# Side-chain swaps in a minibinder against dihydroneopterin aldolase

The surface covered by this binder is a patch of β-sheet and a neighbouring loop on 7,8-dihydroneopterin aldolase from Actinomycetes. It combines nonpolar side chains and exposed backbone with several charged residues.

Target sequence: MSQHDDANRGGGTLPGPGPDRITLTGVTGRGFHGVLAEEKRDGQPFIVDAVMYLDLRPAGRTDDLSRTVHYGEIAELIHHEIESRPVELIETLADRTARLILERYPSVDRVDLTVNKPEAPITVPFGNVAVSVSREREP

Starting minibinder, 75 residues: NKALERRKKIFKHQYELAKNDPNAFRIFSVTVRDFAERYGIEELLKLDFSKLTAEELYKYLKKAIKELEKELKKQ

Backbone model:
Amino acid sequence: MSQHDDANRGGGTLPGPGPDRITLTGVTGRGFHGVLAEEKRDGQPFIVDAVMYLDLRPAGRTDDLSRTVHYGEIAELIHHEIESRPVELIETLADRTARLILERYPSVDRVDLTVNKPEAPITVPFGNVAVSVSREREP
Amino acid sequence: NKALERRKKIFKHQYELAKNDPNAFRIFSVTVRDFAERYGIEELLKLDFSKLTAEELYKYLKKAIKELEKELKKQ
Repeated sequence: MSQHDDANRGGGTLPGPGPDRITLTGVTGRGFHGVLAEEKRDGQPFIVDAVMYLDLRPAGRTDDLSRTVHYGEIAELIHHEIESRPVELIETLADRTARLILERYPSVDRVDLTVNKPEAPITVPFGNVAVSVSREREP
Repeated sequence: NKALERRKKIFKHQYELAKNDPNAFRIFSVTVRDFAERYGIEELLKLDFSKLTAEELYKYLKKAIKELEKELKKQ
């Protein structure tokens, strides 16, 4: 009769930002985002890192794929957002992509997403420029 | 070729960062691969960059750029 500790684990029952997460790094593609004509014409590489926060205990305890999210599908979603629907700002790309993940994967409570733009047309020497956003499910 | 000269300066800076920083090496590797894909540089495309040091990758990159510059002069 030891089922009591499973039924009430977590206490609050609310999904919130916890340590459980899926980290997906380095999704890379050529995109045409940017404000300058040469960016819109020629494109450049973008690198997206994403962290999806969700409760992983159900999947881990049952070995059941239906109880987590398919990170391969999320990688394809991100790659598609890199390659299509150009926007001017990487802030917009980051915001849109994070919100789309939340929309398509209801079990994900929060997405932290970084867009790297290492060939940005910056006139001084630099290594990388990136924008990071954190988005939670809207009420 | 102004675009190539700008790209060479970015590569040099990214390489200098990549020598001591794995995240900078990740970024450098992506930009080198994109360059290789854009110009069809098979010598770079066949390499597994994850098995190279930043110095080794930059050496391959410099060789590839030199060869590309020779081809561009023929045109």

All structures and outcomes described here were computed, and none was measured in an experiment.

The binder's second helix lay across the sheet. Its Val30 rested on the target's Thr28 and Ile47, while its Arg26 and Asp34 formed salt bridges with the target's Asp49 and Arg30, respectively. The first helix followed the target's loop from Glu119 to Gly127. Each variant was made from the best design so far and compared with it.

## Q14I + T31L

Predicted affinity fell with Q14I + T31L. On the first helix, Gln14 had hydrogen-bonded to the backbone of the target's Gly127, which an isoleucine side chain could only lean against. On the second, Leu31 added contact with the target's Glu119, but nearby Ile27 lost the target's Asn116 and Asn128. Either swap could have been responsible.

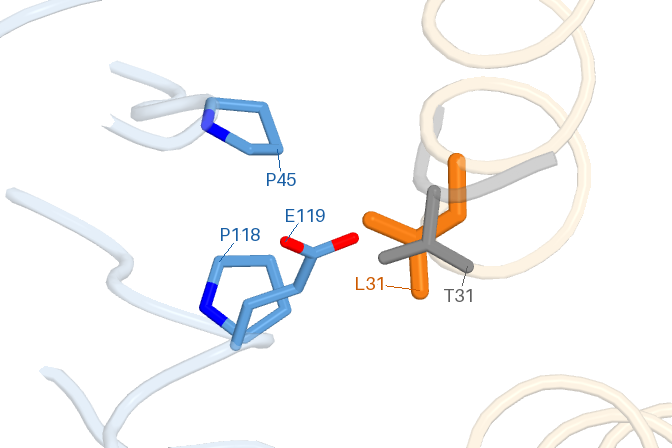
T31L, with the old side chain gray, the new one orange, and the target's Pro45, Pro118 and Glu119 blue. In every panel, a dashed line is a polar contact in that particular model; the description keeps to bonds found in a majority of the models.

## R7E + R26L + T31K

This variant was predicted to bind far worse, and it could not be placed reliably on the target. The binder's Arg7 and Arg26 had paired with the target's Glu119 and Asp49. Removing both positive charges, and reversing one, offered a plausible explanation.

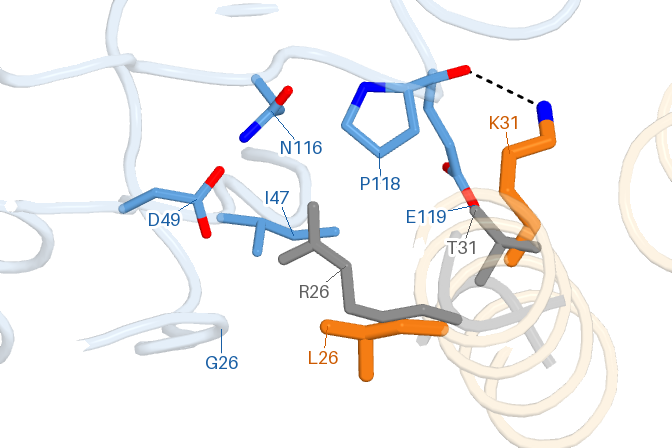
R26L + T31K beside the target's Ile47, Asp49, Pro118 and Glu119.

## R26F

With R26F alone, predicted binding was weaker. Phenylalanine could not reproduce the salt bridge to the target's Asp49, and the modelled complex was too uncertain to show whether the ring gained anything in return.

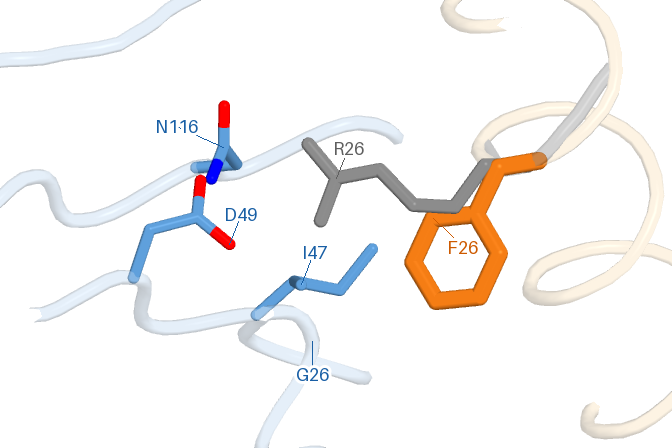
R26F near the target's Gly26, Ile47 and Asp49.

## R26Y

The modelled interaction got much weaker with R26Y. Tyrosine offered a hydroxyl group but no positive charge for the target's Asp49, and again no dependable binding geometry emerged.

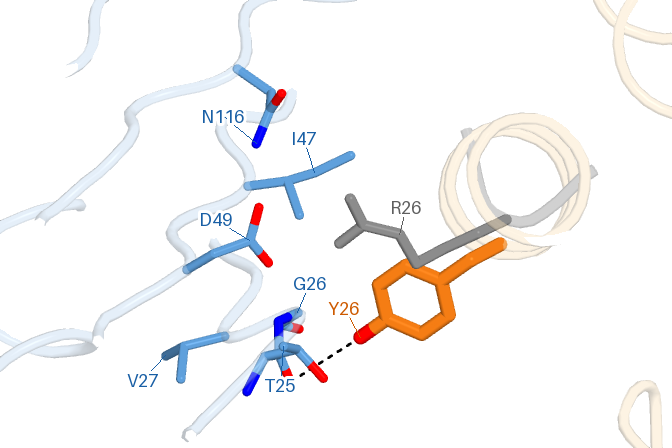
R26Y with the target's Gly26, Ile47 and Asp49.

## R7K + V30W + T31K

Predicted affinity was far lower for this combination, whose placement was uncertain. Lysine preserved the charge at binder position 7. The other swaps put much larger residues where valine had met the target's sheet and threonine its Pro118, so crowding was one possible cause.

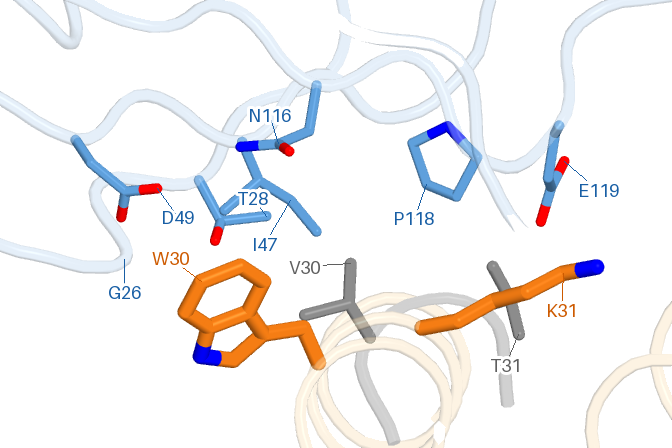
V30W + T31K by the target's Thr28, Ile47 and Pro118.

## R6H + R26E + R38K

These swaps sharply lowered predicted affinity and left the binder's position unresolved. Its Arg6 had hydrogen-bonded to the backbone of the target's Ala120, and a glutamate replacing its Arg26 would be expected to repel the target's Asp49. The starting sequence remained the best design so far.

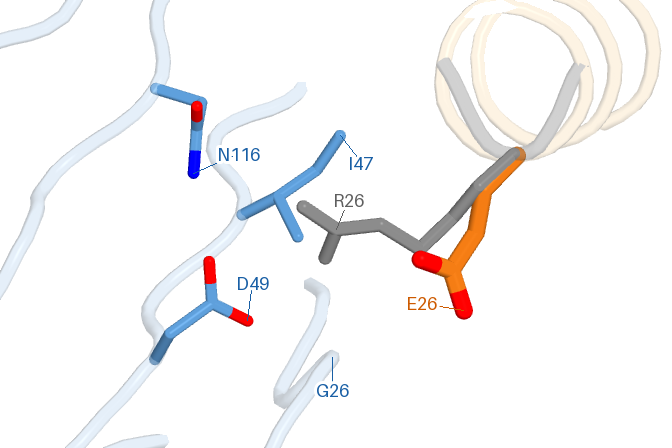
R26E, laid onto the earlier design's pose, near the target's Ile47 and Asp49.

## I10N + H13M

Predicted affinity rose with I10N + H13M. On the first helix, Ile10 had made no lasting contact, whereas Asn10 lay against the target's Phe126 and hydrogen-bonded to its backbone. A short amide suits a loop whose backbone polar groups lie exposed. The binder's Met13 kept histidine's contact with Phe126, while its Arg6 lost the bond to the target's Ala120. Both swaps were carried forward, their separate shares of the gain unknown.

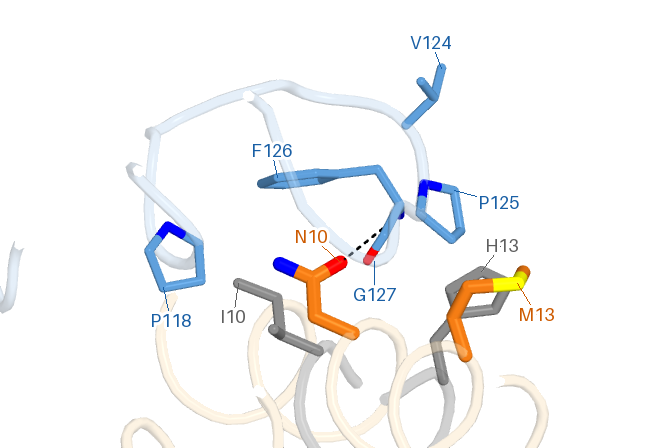
I10N + H13M along the target's Pro125, Phe126 and Gly127.

## R26P

The R26P variant was predicted to bind worse. It traded the salt bridge with the target's Asp49 for a glancing contact with the target's Ile47. Proline, lacking a backbone NH, may also have disturbed the second helix.

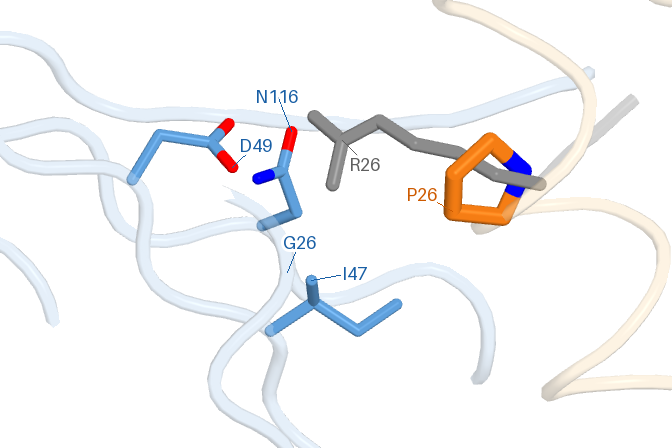
R26P opposite the target's Ile47 and Asp49.

## I27W

Predicted binding became far weaker with I27W. On the second helix, Ile27 had nestled among the target's Asn116, Pro118 and Asn128, but tryptophan kept only Asn128. The broad ring probably fitted this site less well than a compact, branched side chain.

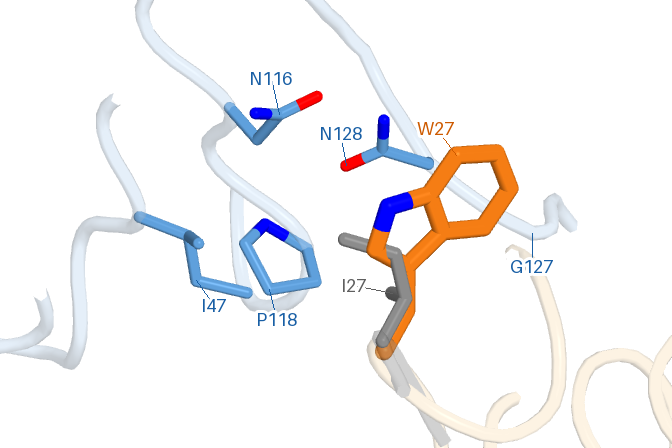
I27W among the target's Asn116, Pro118 and Asn128.

## R26F on the I10N + H13M background

Here R26F made the modelled interaction stronger, and it was retained. The binder gave up its salt bridge to the target's Asp49 and laid the ring against the target's Gly26 and Ile47. Glycine leaves room on a strand's surface that a flat ring can cover. The same swap had lowered predicted affinity in the starting design, so its value depended on the first-helix swaps, perhaps because they steadied the binder's position.

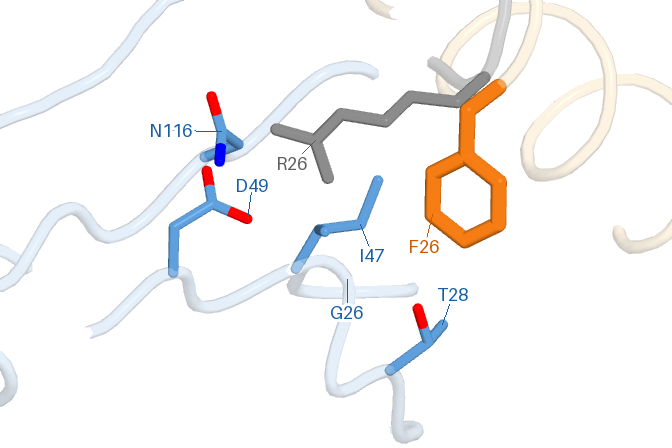
R26F beside the target's Gly26, Thr28, Ile47 and Asp49.

## R7N + F26I

Predicted affinity fell steeply with R7N + F26I, and no trustworthy arrangement was found. Asparagine lacked the charge to pair with the target's Glu119, and isoleucine lacked the flat face that had covered the target's Gly26. Either loss could have mattered.

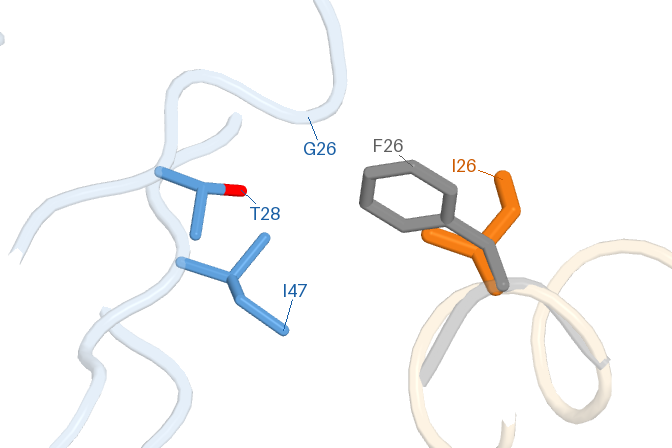
F26I, superimposed on the earlier design's pose, with the target's Gly26, Thr28 and Ile47.

## R6K + R7M + D34L

This variant was predicted to bind much worse. The binder's Lys6 found a backbone hydrogen bond at the target's Ile122, but Met7 and Leu34 gave up the salt bridges to the target's Glu119 and Arg30. Binder residues Val30 and Thr31 also lost some packing. The new bond apparently could not offset these losses.

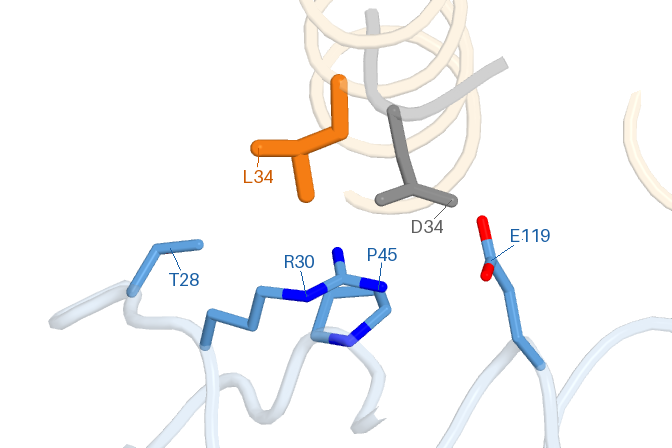
D34L near the target's Arg30, Pro45 and Glu119.

## N10D

With N10D, predicted affinity was far lower and the binding geometry became uncertain. Aspartate resembles asparagine in shape, but its charged side chain cannot donate a hydrogen bond. This suggested that the backbone of the target's Phe126 needed a donor, although the added charge could itself have been costly.

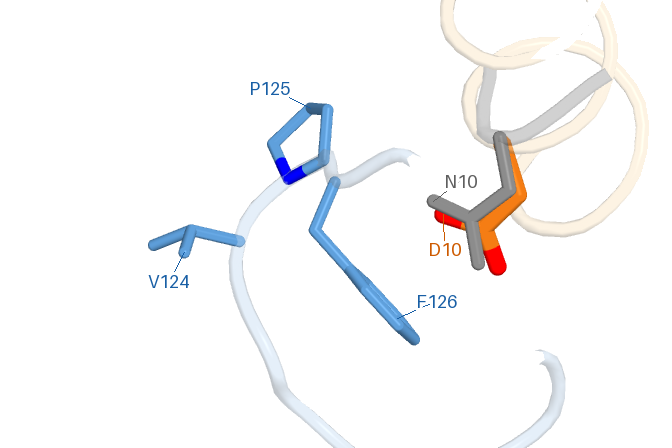
N10D, overlaid on the earlier design's pose, by the target's Val124, Pro125 and Phe126.

## M13W + V30I + R38Q

The modelled interaction got far weaker with these swaps. They enlarged the binder residues facing the target's Phe126 and Ile47, and removed a positive charge near the target's Arg30. Added bulk may have outweighed any relief from repulsion, but there was no reliable complex to inspect.

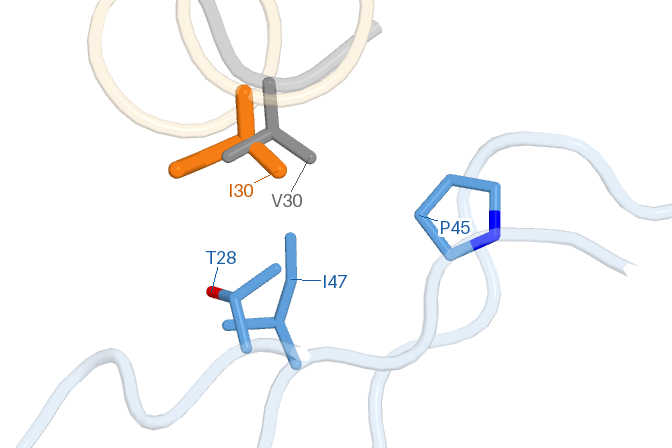
V30I with the target's Thr28, Pro45 and Ile47.

## M13V + N23K + T31V

Predicted binding was stronger with M13V + N23K + T31V, and all three were kept. On the second helix, Asn23 had lacked a steady partner, whereas Lys23 formed a salt bridge with the target's Asp49, restoring the pairing given up with R26F. The binder's Val13 touched the target's Phe126 but no longer its Pro125, while Val31 kept threonine's contacts with the target's Pro118 and Glu119. The salt bridge was a plausible contributor, though no variant isolated it.

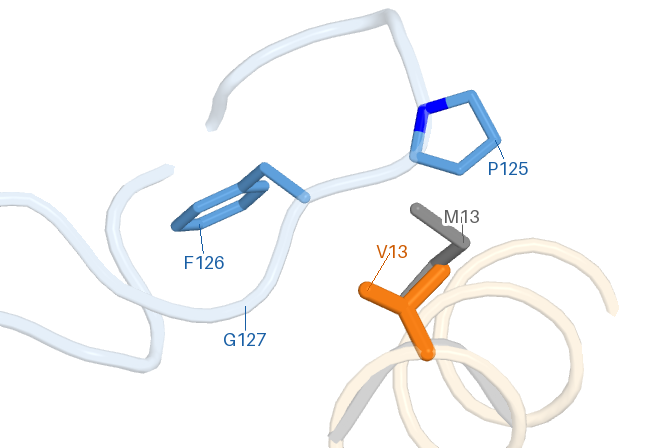
M13V alongside the target's Pro125, Phe126 and Gly127.

## E5K + D34S + F49E

Predicted affinity was about the same with these swaps, which were not adopted. Binder positions 5 and 49 had no steady target contact before or after. Serine at position 34 lost the salt bridge to the target's Arg30 but replaced a like-charge approach to the target's Glu119 with a hydrogen bond. These effects may have cancelled.

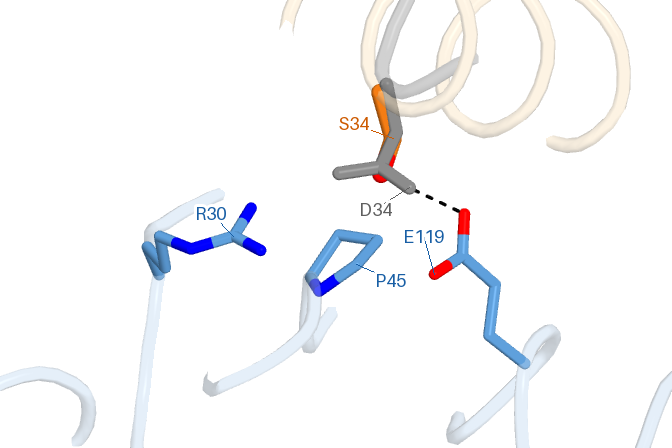
D34S with the target's Arg30, Pro45 and Glu119.

## N10L

N10L brought a large fall in predicted affinity. Leucine lay against the target's Pro125 and Phe126 but could not make asparagine's hydrogen bond to the backbone. Together with N10D, this pointed to that bond as the important feature of the position.

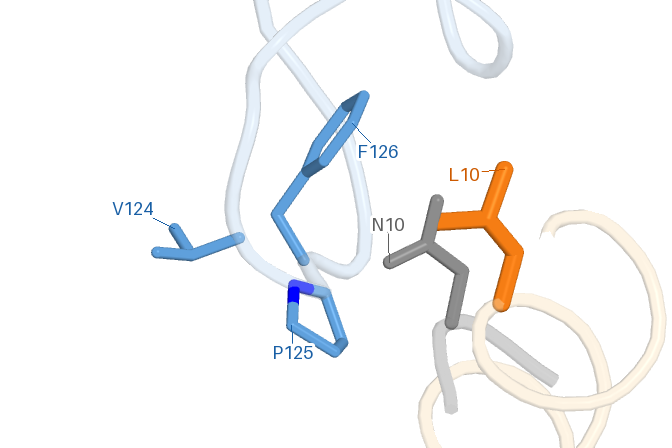
N10L beside the target's Val124, Pro125 and Phe126.

## V13W

The V13W variant was predicted to bind far worse. Valine had rested on the target's Phe126, whereas tryptophan met the target's Pro125 instead. Histidine, methionine and valine had all reached Phe126, so the larger ring was probably too bulky to sit there.

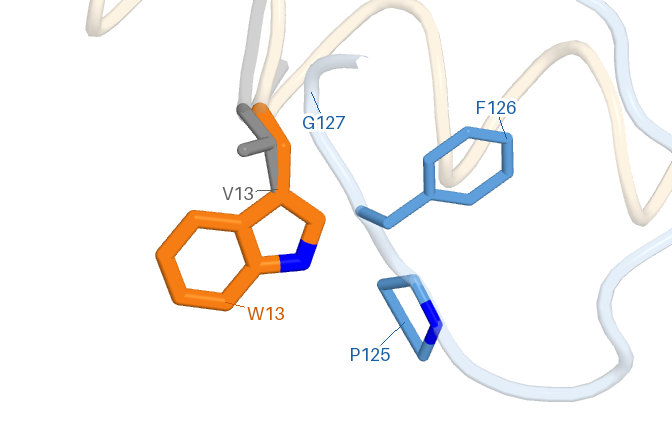
V13W near the target's Pro125, Phe126 and Gly127.

## K9A

Predicted binding was essentially unchanged by K9A, and lysine stayed. At this first-helix position, both residues touched the target's Pro125, suggesting that lysine's long, charged end added little.

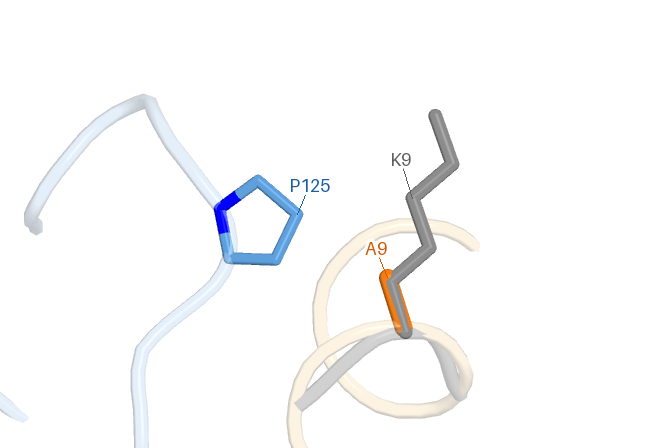
K9A next to the target's Pro125.

## The resulting design

The best design overall carried I10N + H13V + N23K + R26F + T31V. Its predicted affinity was far higher than that of the starting design, and its interface was modelled with confidence.

Final sequence: NKALERRKKNFKVQYELAKNDPKAFFIFSVVVRDFAERYGIEELLKLDFSKLTAEELYKYLKKAIKELEKELKKQ

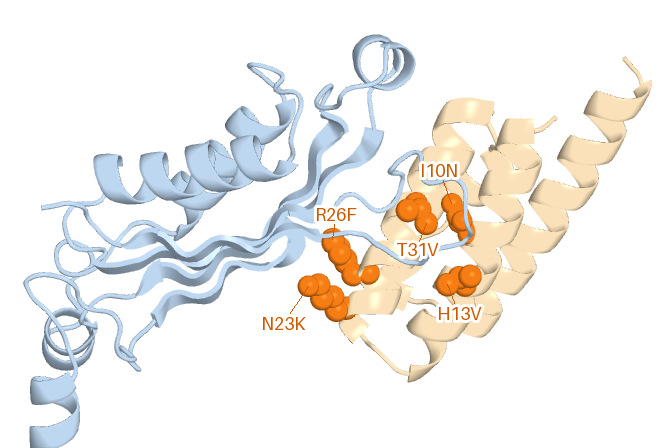
The whole final complex, with the target pale blue, the binder pale orange and the side chains that differ from the start as orange spheres.

## What this target wants from a binder

Along the target's loop, the predictions favored neutral amides that bond to exposed backbone: the binder's Asn10 at the target's Phe126 and, on less direct evidence, its Gln14 at Gly127. A modest nonpolar residue suited binder position 13, and Arg7 supplied a partner for the target's Glu119.

Over the sheet, they favored phenylalanine at binder position 26, once the first-helix swaps were present, with compact branched residues at 27, 30 and 31. Around this nonpolar patch, the binder's Lys23 and Asp34 paired with the target's Asp49 and Arg30, although a variant with serine at 34 did about as well.

The clearest things to avoid were leucine or aspartate at binder position 10, tryptophan at 13 or 27, and proline at 26. Tyrosine at 26 fared poorly in the starting design, its only test. Every variant that replaced Arg7 also had much lower predicted affinity, though each carried other swaps too.